Reading a minibinder interface on a DUF3870 protein

The surface this binder covers is a patchwork of strands, loops and helix, with oily side chains lying among acidic ones. It belongs to a DUF3870 domain-containing protein from Eubacteriales, and the binder, 91 residues long, meets it with its first two helices. Every structure and binding verdict here comes from computation, and none from experiment.

Target sequence: MIRSASQRAKGAGGYMSDFPSGAICVVGLAKVANQNPIHSVHRALAGSFIVDPSSGLVYDVQFDTVCQITSDFLASLLIGLSLHTDLEEMISRVQSRYFGDSRRAITVILRDVAARLRECQGGGYN

Starting binder: RERERERERERREFYRQLVRKEQKLLERGGLSYRNARRILRLILRIVFSDDEEEIRSSLADLKDININGDDGRDIFRELLRAIRDFLRRRR

Predicted complex (target, then binder):
Amino acid sequence: MIRSASQRAKGAGGYMSDFPSGAICVVGLAKVANQNPIHSVHRALAGSFIVDPSSGLVYDVQFDTVCQITSDFLASLLIGLSLHTDLEEMISRVQSRYFGDSRRAITVILRDVAARLRECQGGGYN
Amino acid sequence: RERERERERERREFYRQLVRKEQKLLERGGLSYRNARRILRLILRIVFSDDEEEIRSSLADLKDININGDDGRDIFRELLRAIRDFLRRRR
């Protein structure tokens, strides 16, 4: 009788497939200009969106902000909206409720991700 | 084939409905943003998974999330009721 410890992790939540079938990841980037003339390195903010490509529905999103609560708040504004039909609403929510230094960068990321998603749809006759 | 696409559309529409209820819960101060994000992941699994064990596990985890305030708990009960009705329809 040797099988006592093997059942602790099996069948639990947290399947590797956390998202509906066919979901894709689209990453948007925006650079934040460095005002220090000695260092021309710009910070980049990334936003990773998990979306249904046909409907544009955002299932999840994460930004690489310094504080996780900031990323969680931004996600709360965007999840459940469609990048195909709700882009202006997404931008409006960020502009009216997020007052951080990355505010403009978030808007750029939203437009970038929406454009990349359209490219995926236009290029993929899938 | 068309039935499968229609079911997926219905799942997406129901998911959006639950997200709106969750946002109402968050606005009423019923939970932290971290717990709000966790709830969103759990309802995603419940709505879209075809694995009964994953659905059951996710629903159990959802029920364990601490909700503050009477208003928050009422909204959360409505959210759980909607999920229960949805799962009953799926058999």
């Amino acid at each position: 009788m040797i099988r006592s410890a093997s059942q602790r992790a099996k069948g639990a939540g947290g399947y590797m497939s956390d998202f509906p079938s066919g979901a894709i990841c689209v990453v948007g980037l925006a650079k934040v200009a460095n005002q220090n003339p000695i260092h021309s390195v710009h910070r980049a903010l990334a936003g990773s969106f998990i979306v249904d490509p046909s409907s544009g529905l955002v299932y999840d999103v994460q930004f690489d902000t310094v504080c996780q609560i900031t990323s969680d708040f931004l996600a709360s504004l965007l999840i459940g909206l469609s990048l195909h039909t709700d882009l202006e609403e997404m931008i409006s929510r960020v502009q009216s409720r997020y007052f951080g230094d990355s505010r403009r960068a978030i808007t750029v990321i939203l437009r970038d991700v929406a454009a990349r998603l359209r490219e995926c749809q236009g290029g993929g006759y899938n | 084939r068309e039935r499968e696409r229609e079911r997926e559309r219905e799942r997406r529409e129901f998911y959006r409905q639950l997200v709106r209820k969750e946002q109402k819960l968050l606005e009423r101060g019923g939970l932290s943003y971290r717990n709000a994000r966790r709830i969103l992941r759990l309802i995603l699994r419940i709505v879209f998974s075809d694995d009964e064990e994953e659905i059951r596990s996710s629903l159990a985890d959802l029920k364990d999330i601490n909700i503050n305030g009477d208003d928050g708990r009422d909204i959360f009960r409505e959210l759980l009721r909607a999920i229960r009705d949805f799962l009953r329809r799926r058999r």

Each mutant is made from the template, the best design so far, and compared with it. Target residues are marked as such; all others are the binder's.

In helix 1, Val19 grazes target Ile79 and Gly80; in helix 2, Arg34 grazes target Gln68 and Asp72. Is Val19 to Leu with Arg34 to Pro predicted to out-bind the template? No, it falls far short, with no reliable docked structure. Proline may disrupt helix 2, though leucine could share the blame.

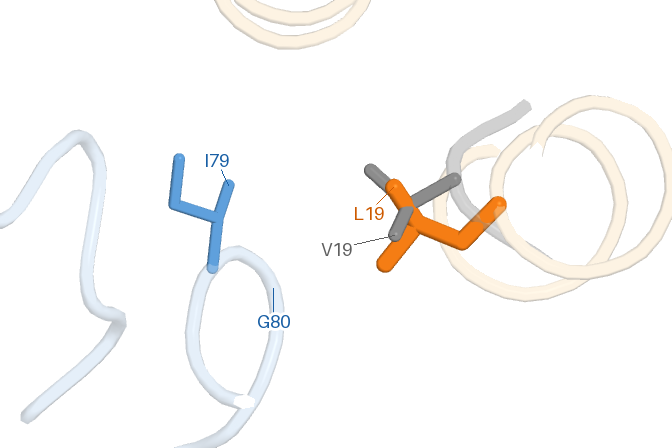
Val19 to Leu beside target Ile79 and Gly80, with the old side chain gray, the new one orange and target residues blue. In every panel, a dashed line is a polar contact in that particular model; only those that persist from model to model count as bonds in the text.

Arg37, in helix 2, forms salt bridges with target Asp60 and Asp72, while nearby Phe48 rests against target Pro20 and Tyr59. Arg37 to Tyr with Phe48 to Glu: predicted gain, loss or wash? A large loss, leaving the binder's placement uncertain. Putting a charge where an oily ring sat is a plausible cause.

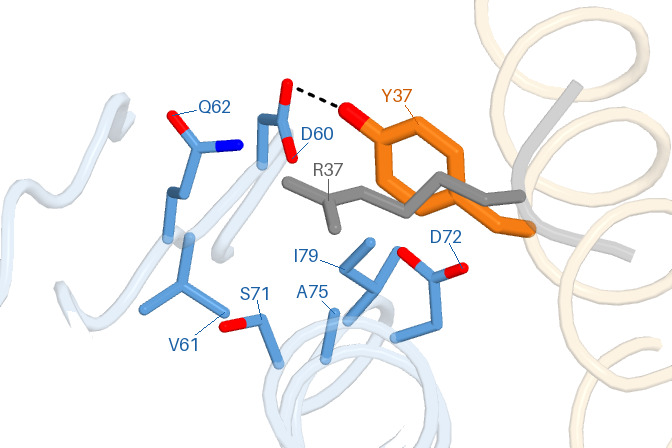
Arg37 to Tyr near target Asp60, Val61 and Asp72.

Besides those salt bridges, Arg37 touches target Ala75 and hydrogen-bonds to the backbone of target Val61; Leu40 leans on target Ile79. Is Arg37 to His with Leu40 to Lys a worse predicted binder? No, it is better, and becomes the template. Histidine hydrogen-bonds to target Asp60, and lysine's long carbon stem keeps the Ile79 contact. With salt bridges lost, the contacts do not explain the gain.

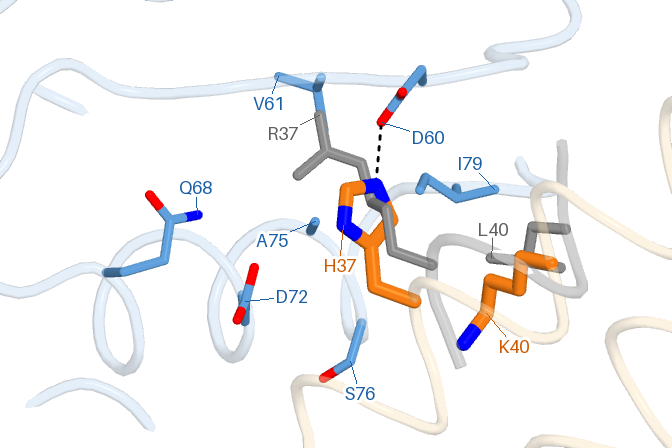
Arg37 to His and Leu40 to Lys near target Asp60, Asp72 and Ile79.

Phe48 covers target Pro20 and Tyr59, while Asp50, in a loop, has no lasting partner. Would skipping Phe48 to Val with Asp50 to Tyr mean missing a better predicted binder? No, it fares far worse and finds no convincing placement. Valine may be too small to replace the ring.

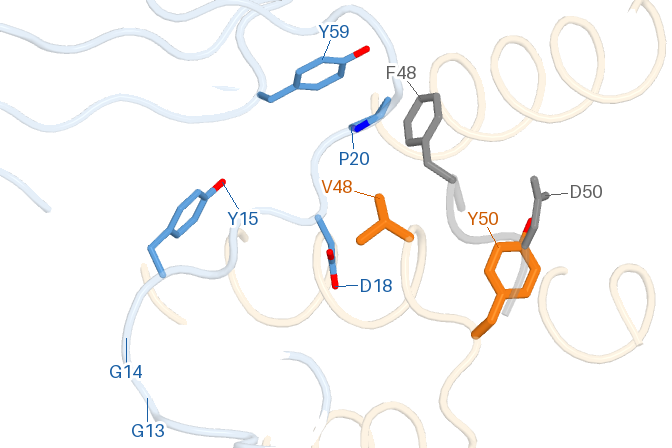
Phe48 to Val and Asp50 to Tyr near target Asp18, Pro20 and Tyr59.

Leu26, in helix 1, brushes target Ser76; Arg41, in helix 2, pairs with target Asp18 and Asp60 and touches target Phe19. Can Leu26 to Phe with Arg41 to Lys beat the template in prediction? No, it is far behind. Phenylalanine only skims target Arg97, lysine keeps just Asp60, and His37 loses its hydrogen bond. Arginine's broader charged tip may serve this acidic patch better.

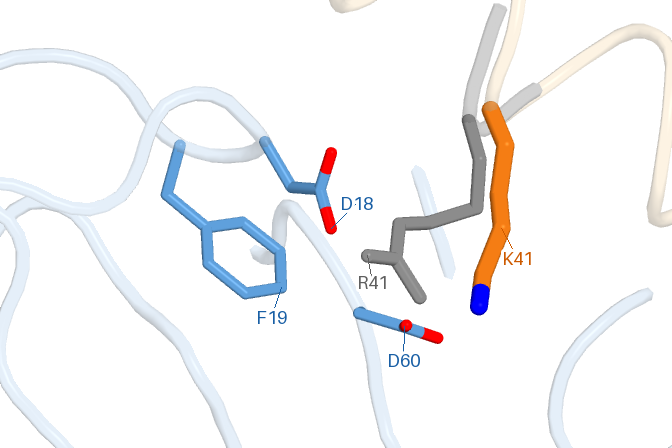
Arg41 to Lys near target Asp18, Phe19 and Asp60.

Arg16, in helix 1, touches target Leu57, the backbone of target Gly80 and the charge of target Asp86; Val19 lies lightly against target Ile79. Does Arg16 to Gly with Val19 to Glu bring a predicted gain, loss or wash? A heavy loss, without a dependable complex. Glycine may loosen the helix, and glutamate probably suits that oily neighbor poorly.

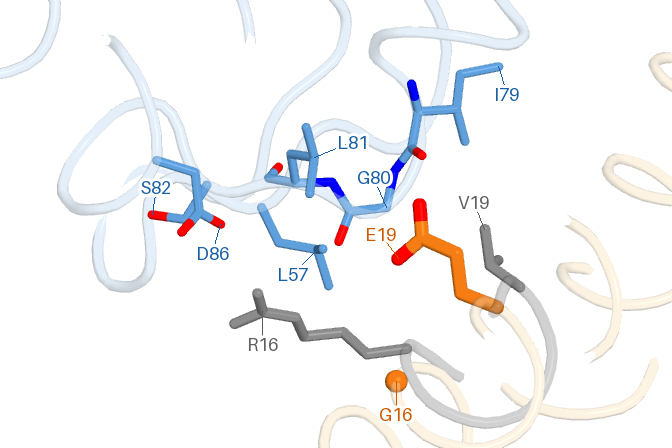
Arg16 to Gly and Val19 to Glu, laid onto the template's pose, near target Leu57, Ile79, Gly80 and Asp86.

Arg12, in helix 1, makes a salt bridge with target Asp52 and touches target Ser55 and Leu57; Tyr15 also meets Leu57. Is Arg12 to Gln with Tyr15 to Phe expected to bind worse? No, better, and both edits are carried forward. Glutamine hydrogen-bonds to target Asp52 and Tyr59, while phenylalanine nestles among target Leu57, Tyr59 and Ile79. A ring without a hydroxyl may fit this oily spot better, though either edit could be responsible.

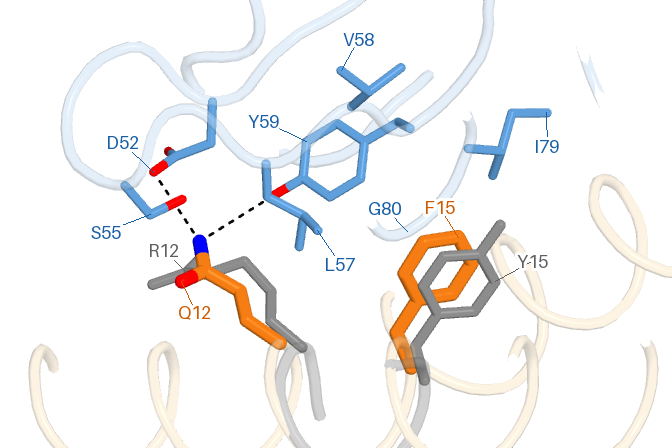
Arg12 to Gln and Tyr15 to Phe near target Asp52, Leu57, Tyr59 and Ile79.

His37 now hydrogen-bonds to target Asp60 and Asp72, and Lys40 touches target Ile79. Would passing over the reversal, His37 to Arg with Lys40 to Leu, cost us a better binder? No, predicted binding declines. Arginine regains its salt bridges and leucine still meets Ile79, so a richer set of contacts need not mean a better design.

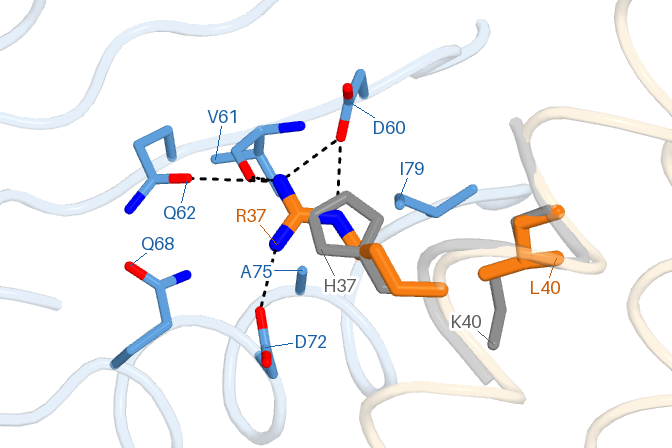
His37 to Arg and Lys40 to Leu near target Asp60, Asp72 and Ile79.

Arg1 has no regular partner, while Tyr33, in helix 2, lies against target Asp72, Phe73 and Ser76. Is Arg1 to Ser with Tyr33 to Leu predicted to out-bind the template? No, it ties, and the template stays. Leucine keeps Asp72 and Phe73, suggesting that the ring is dispensable.

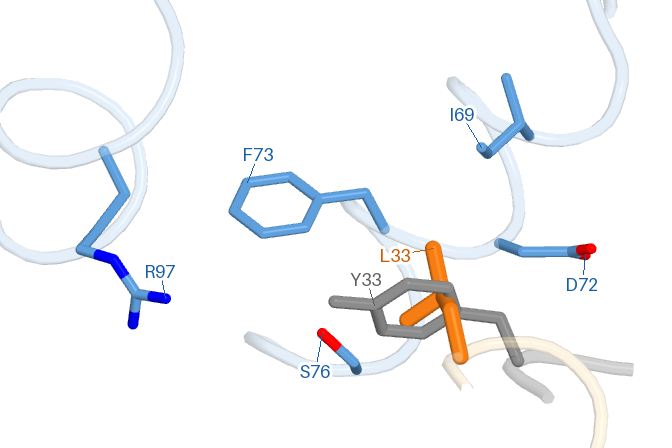
Tyr33 to Leu near target Asp72, Phe73 and Ser76.

Arg41 pairs with target Asp60, and Leu44, a helical turn away, sits against target Phe19, Pro20 and Tyr59. Arg41 to Glu with Leu44 to Ala: gain, loss or wash in prediction? A large loss, with no trustworthy docking. Glutamate would repel Asp60, and alanine would leave the oily patch underfilled; either might suffice.

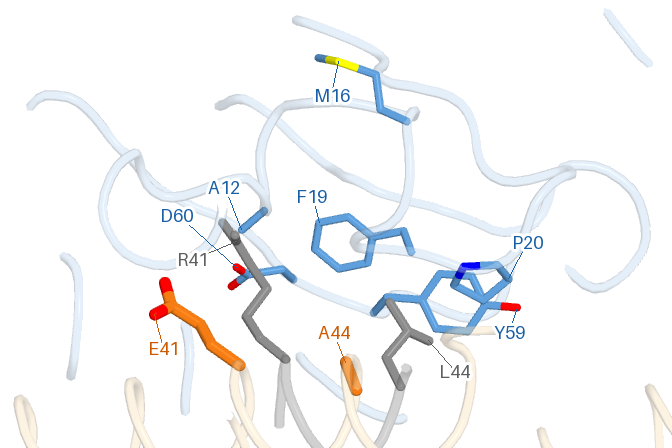
Arg41 to Glu and Leu44 to Ala near target Phe19, Pro20, Tyr59 and Asp60.

In helix 1, Glu22 makes no lasting contact and Gln23 just reaches target Ser76 and Arg97. Is Glu22 to Ser with Gln23 to Asp a weaker modelled binder? No, it is stronger, and becomes the template. Ser22 stays unengaged, but Asp23 forms a salt bridge with target Arg93, a likely contributor. Meanwhile Arg16 regains its lapsed pairing with target Asp86, and Lys40 hydrogen-bonds to the backbone of target Ser76.

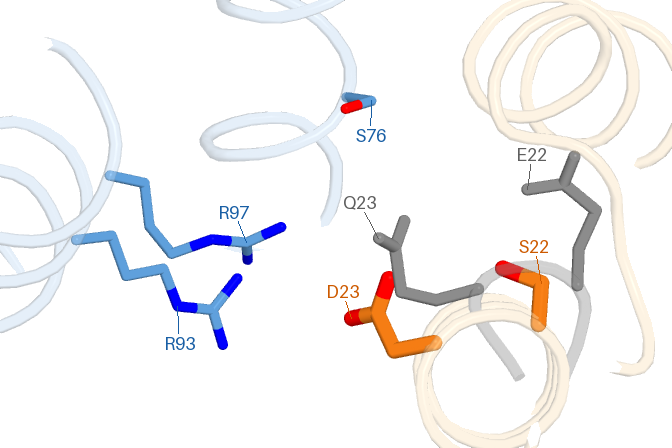
Glu22 to Ser and Gln23 to Asp near target Ser76, Arg93 and Arg97.

Tyr33 now touches target Phe73, and Phe48 still covers target Pro20 and Tyr59. Would omitting Tyr33 to Met with Phe48 to Trp forfeit a better predicted binder? No, it comes out about the same and is not adopted. Both replacements keep those partners, so hydrophobic bulk appears to be enough at 33, and another large ring acceptable at 48.

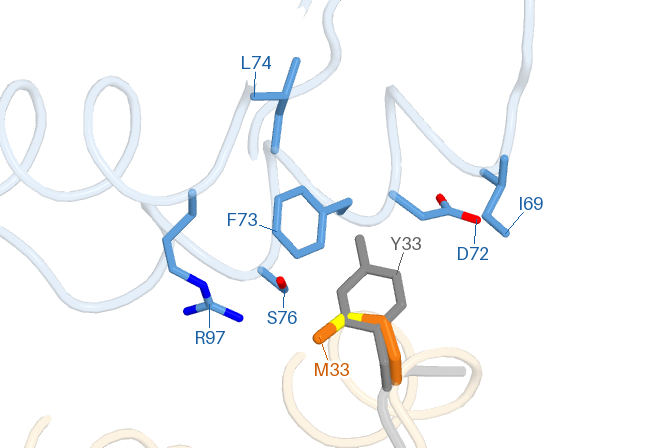
Tyr33 to Met near target Asp72, Phe73 and Ser76.

Glu8, in helix 1, sits close to the like charge of target Asp52; Phe15 contacts target Leu57, Tyr59 and Ile79. Can Glu8 to Gln with Phe15 to Gln improve predicted binding? No, it falls far short. The binder shifts, Gln15 hydrogen-bonds to the backbone of target Gly80, and Gln12 loses its partners. Relieving the repulsion apparently cannot repay the lost ring.

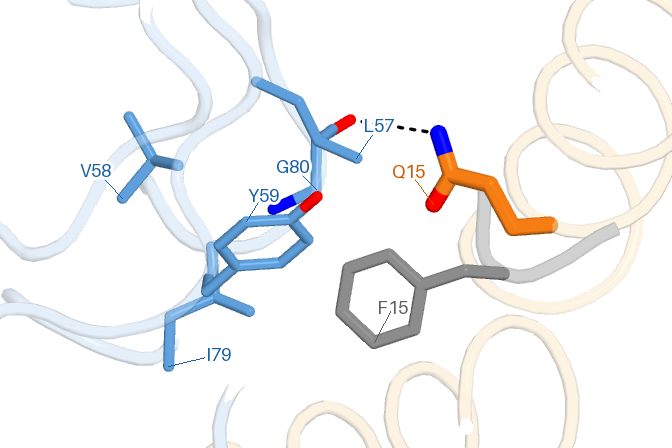
Phe15 to Gln near target Leu57, Tyr59, Ile79 and Gly80.

Phe15 and Val19 both lean on target Ile79. Is Phe15 to Tyr with Val19 to Thr a predicted gain, loss or wash? A loss. Tyrosine keeps target Leu57 and Tyr59 and threonine meets target Gly80, but neither holds Ile79. Added hydroxyls probably suit this greasy spot poorly, despite a new salt bridge between Arg20 and target Glu89.

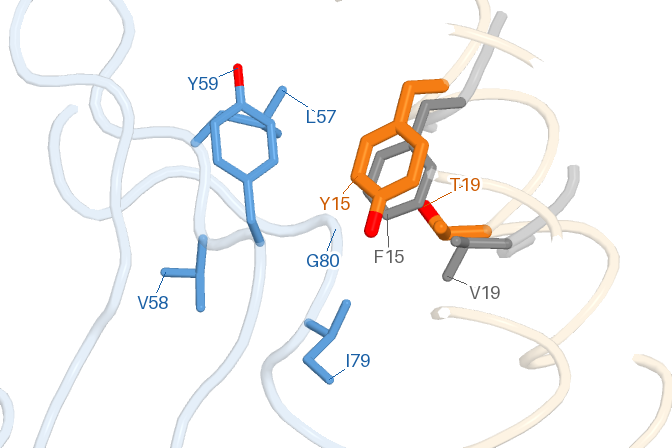
Phe15 to Tyr and Val19 to Thr near target Leu57, Tyr59, Ile79 and Gly80.

Lys40 engages target Ile79 and the backbone of target Ser76, while Phe48 lies over target Pro20 and Tyr59. Is Lys40 to Leu with Phe48 to Leu expected to bind worse? Yes, far worse, with no credible bound arrangement. Earlier designs docked with Leu40, so suspicion falls mainly on the missing ring at 48.

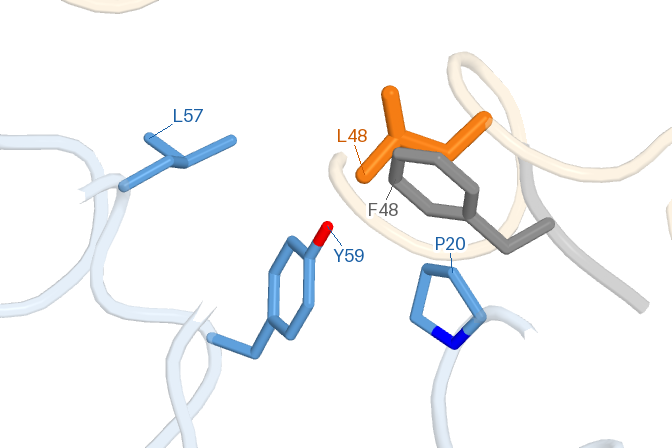
Phe48 to Leu near target Pro20, Leu57 and Tyr59.

Arg16 contacts target Leu57, Gly80 and Asp86; Glu54, in helix 3, lies near the like charge of target Asp18. Would dropping Arg16 to Lys with Glu54 to Asp mean missing a better binder? No, predicted binding is about the same, and the template stands. Lysine keeps only Leu57 and Asp54 remains near Asp18, so arginine's polar contacts seem optional.

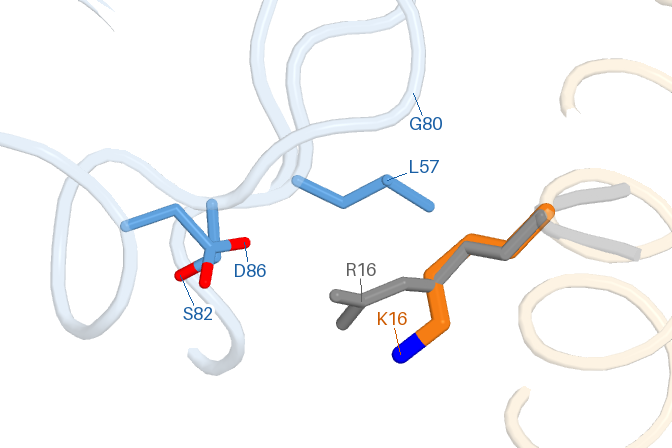
Arg16 to Lys near target Leu57, Gly80 and Asp86.

The best design carries Arg12 to Gln, Tyr15 to Phe, Glu22 to Ser, Gln23 to Asp, His in place of Arg37 and Lys in place of Leu40. It is predicted to bind far better than the start, through a confidently modelled interface.

Final binder: RERERERERERQEFFRQLVRKSDKLLERGGLSYRNAHRIKRLILRIVFSDDEEEIRSSLADLKDININGDDGRDIFRELLRAIRDFLRRRR

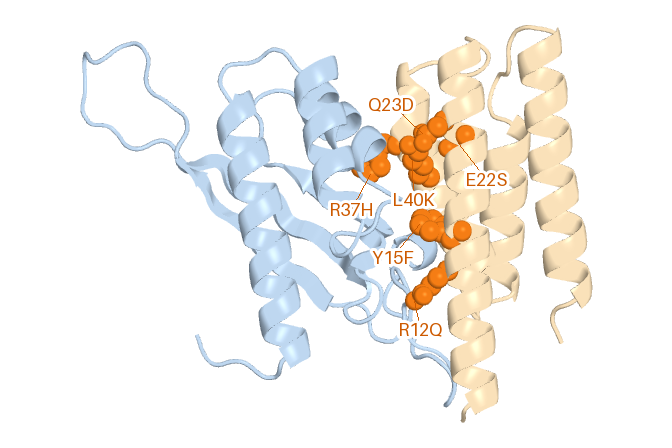
The final complex, with the target pale blue, the binder pale orange and side chains that differ from the start as orange spheres.

Because the edits came in pairs, the lessons for single positions are inferences. The predictions favor a hydrophobic core: Phe15 and Val19 against the patch formed by target Leu57, Tyr59 and Ile79, and Leu44 with a large aromatic at 48 over target Pro20 and Tyr59. Around it they favor Gln12 by target Asp52, Asp23 facing target Arg93, His37 and Arg41 at target Asp60, and Lys40 along target Ile79. Position 33 accepts several bulky hydrophobic side chains, and 16 accepts arginine or lysine. They disfavor polar residues at 15 and 19, shrinking 44, losing the ring at 48, replacing Arg41, and putting proline or glycine inside the contact helices.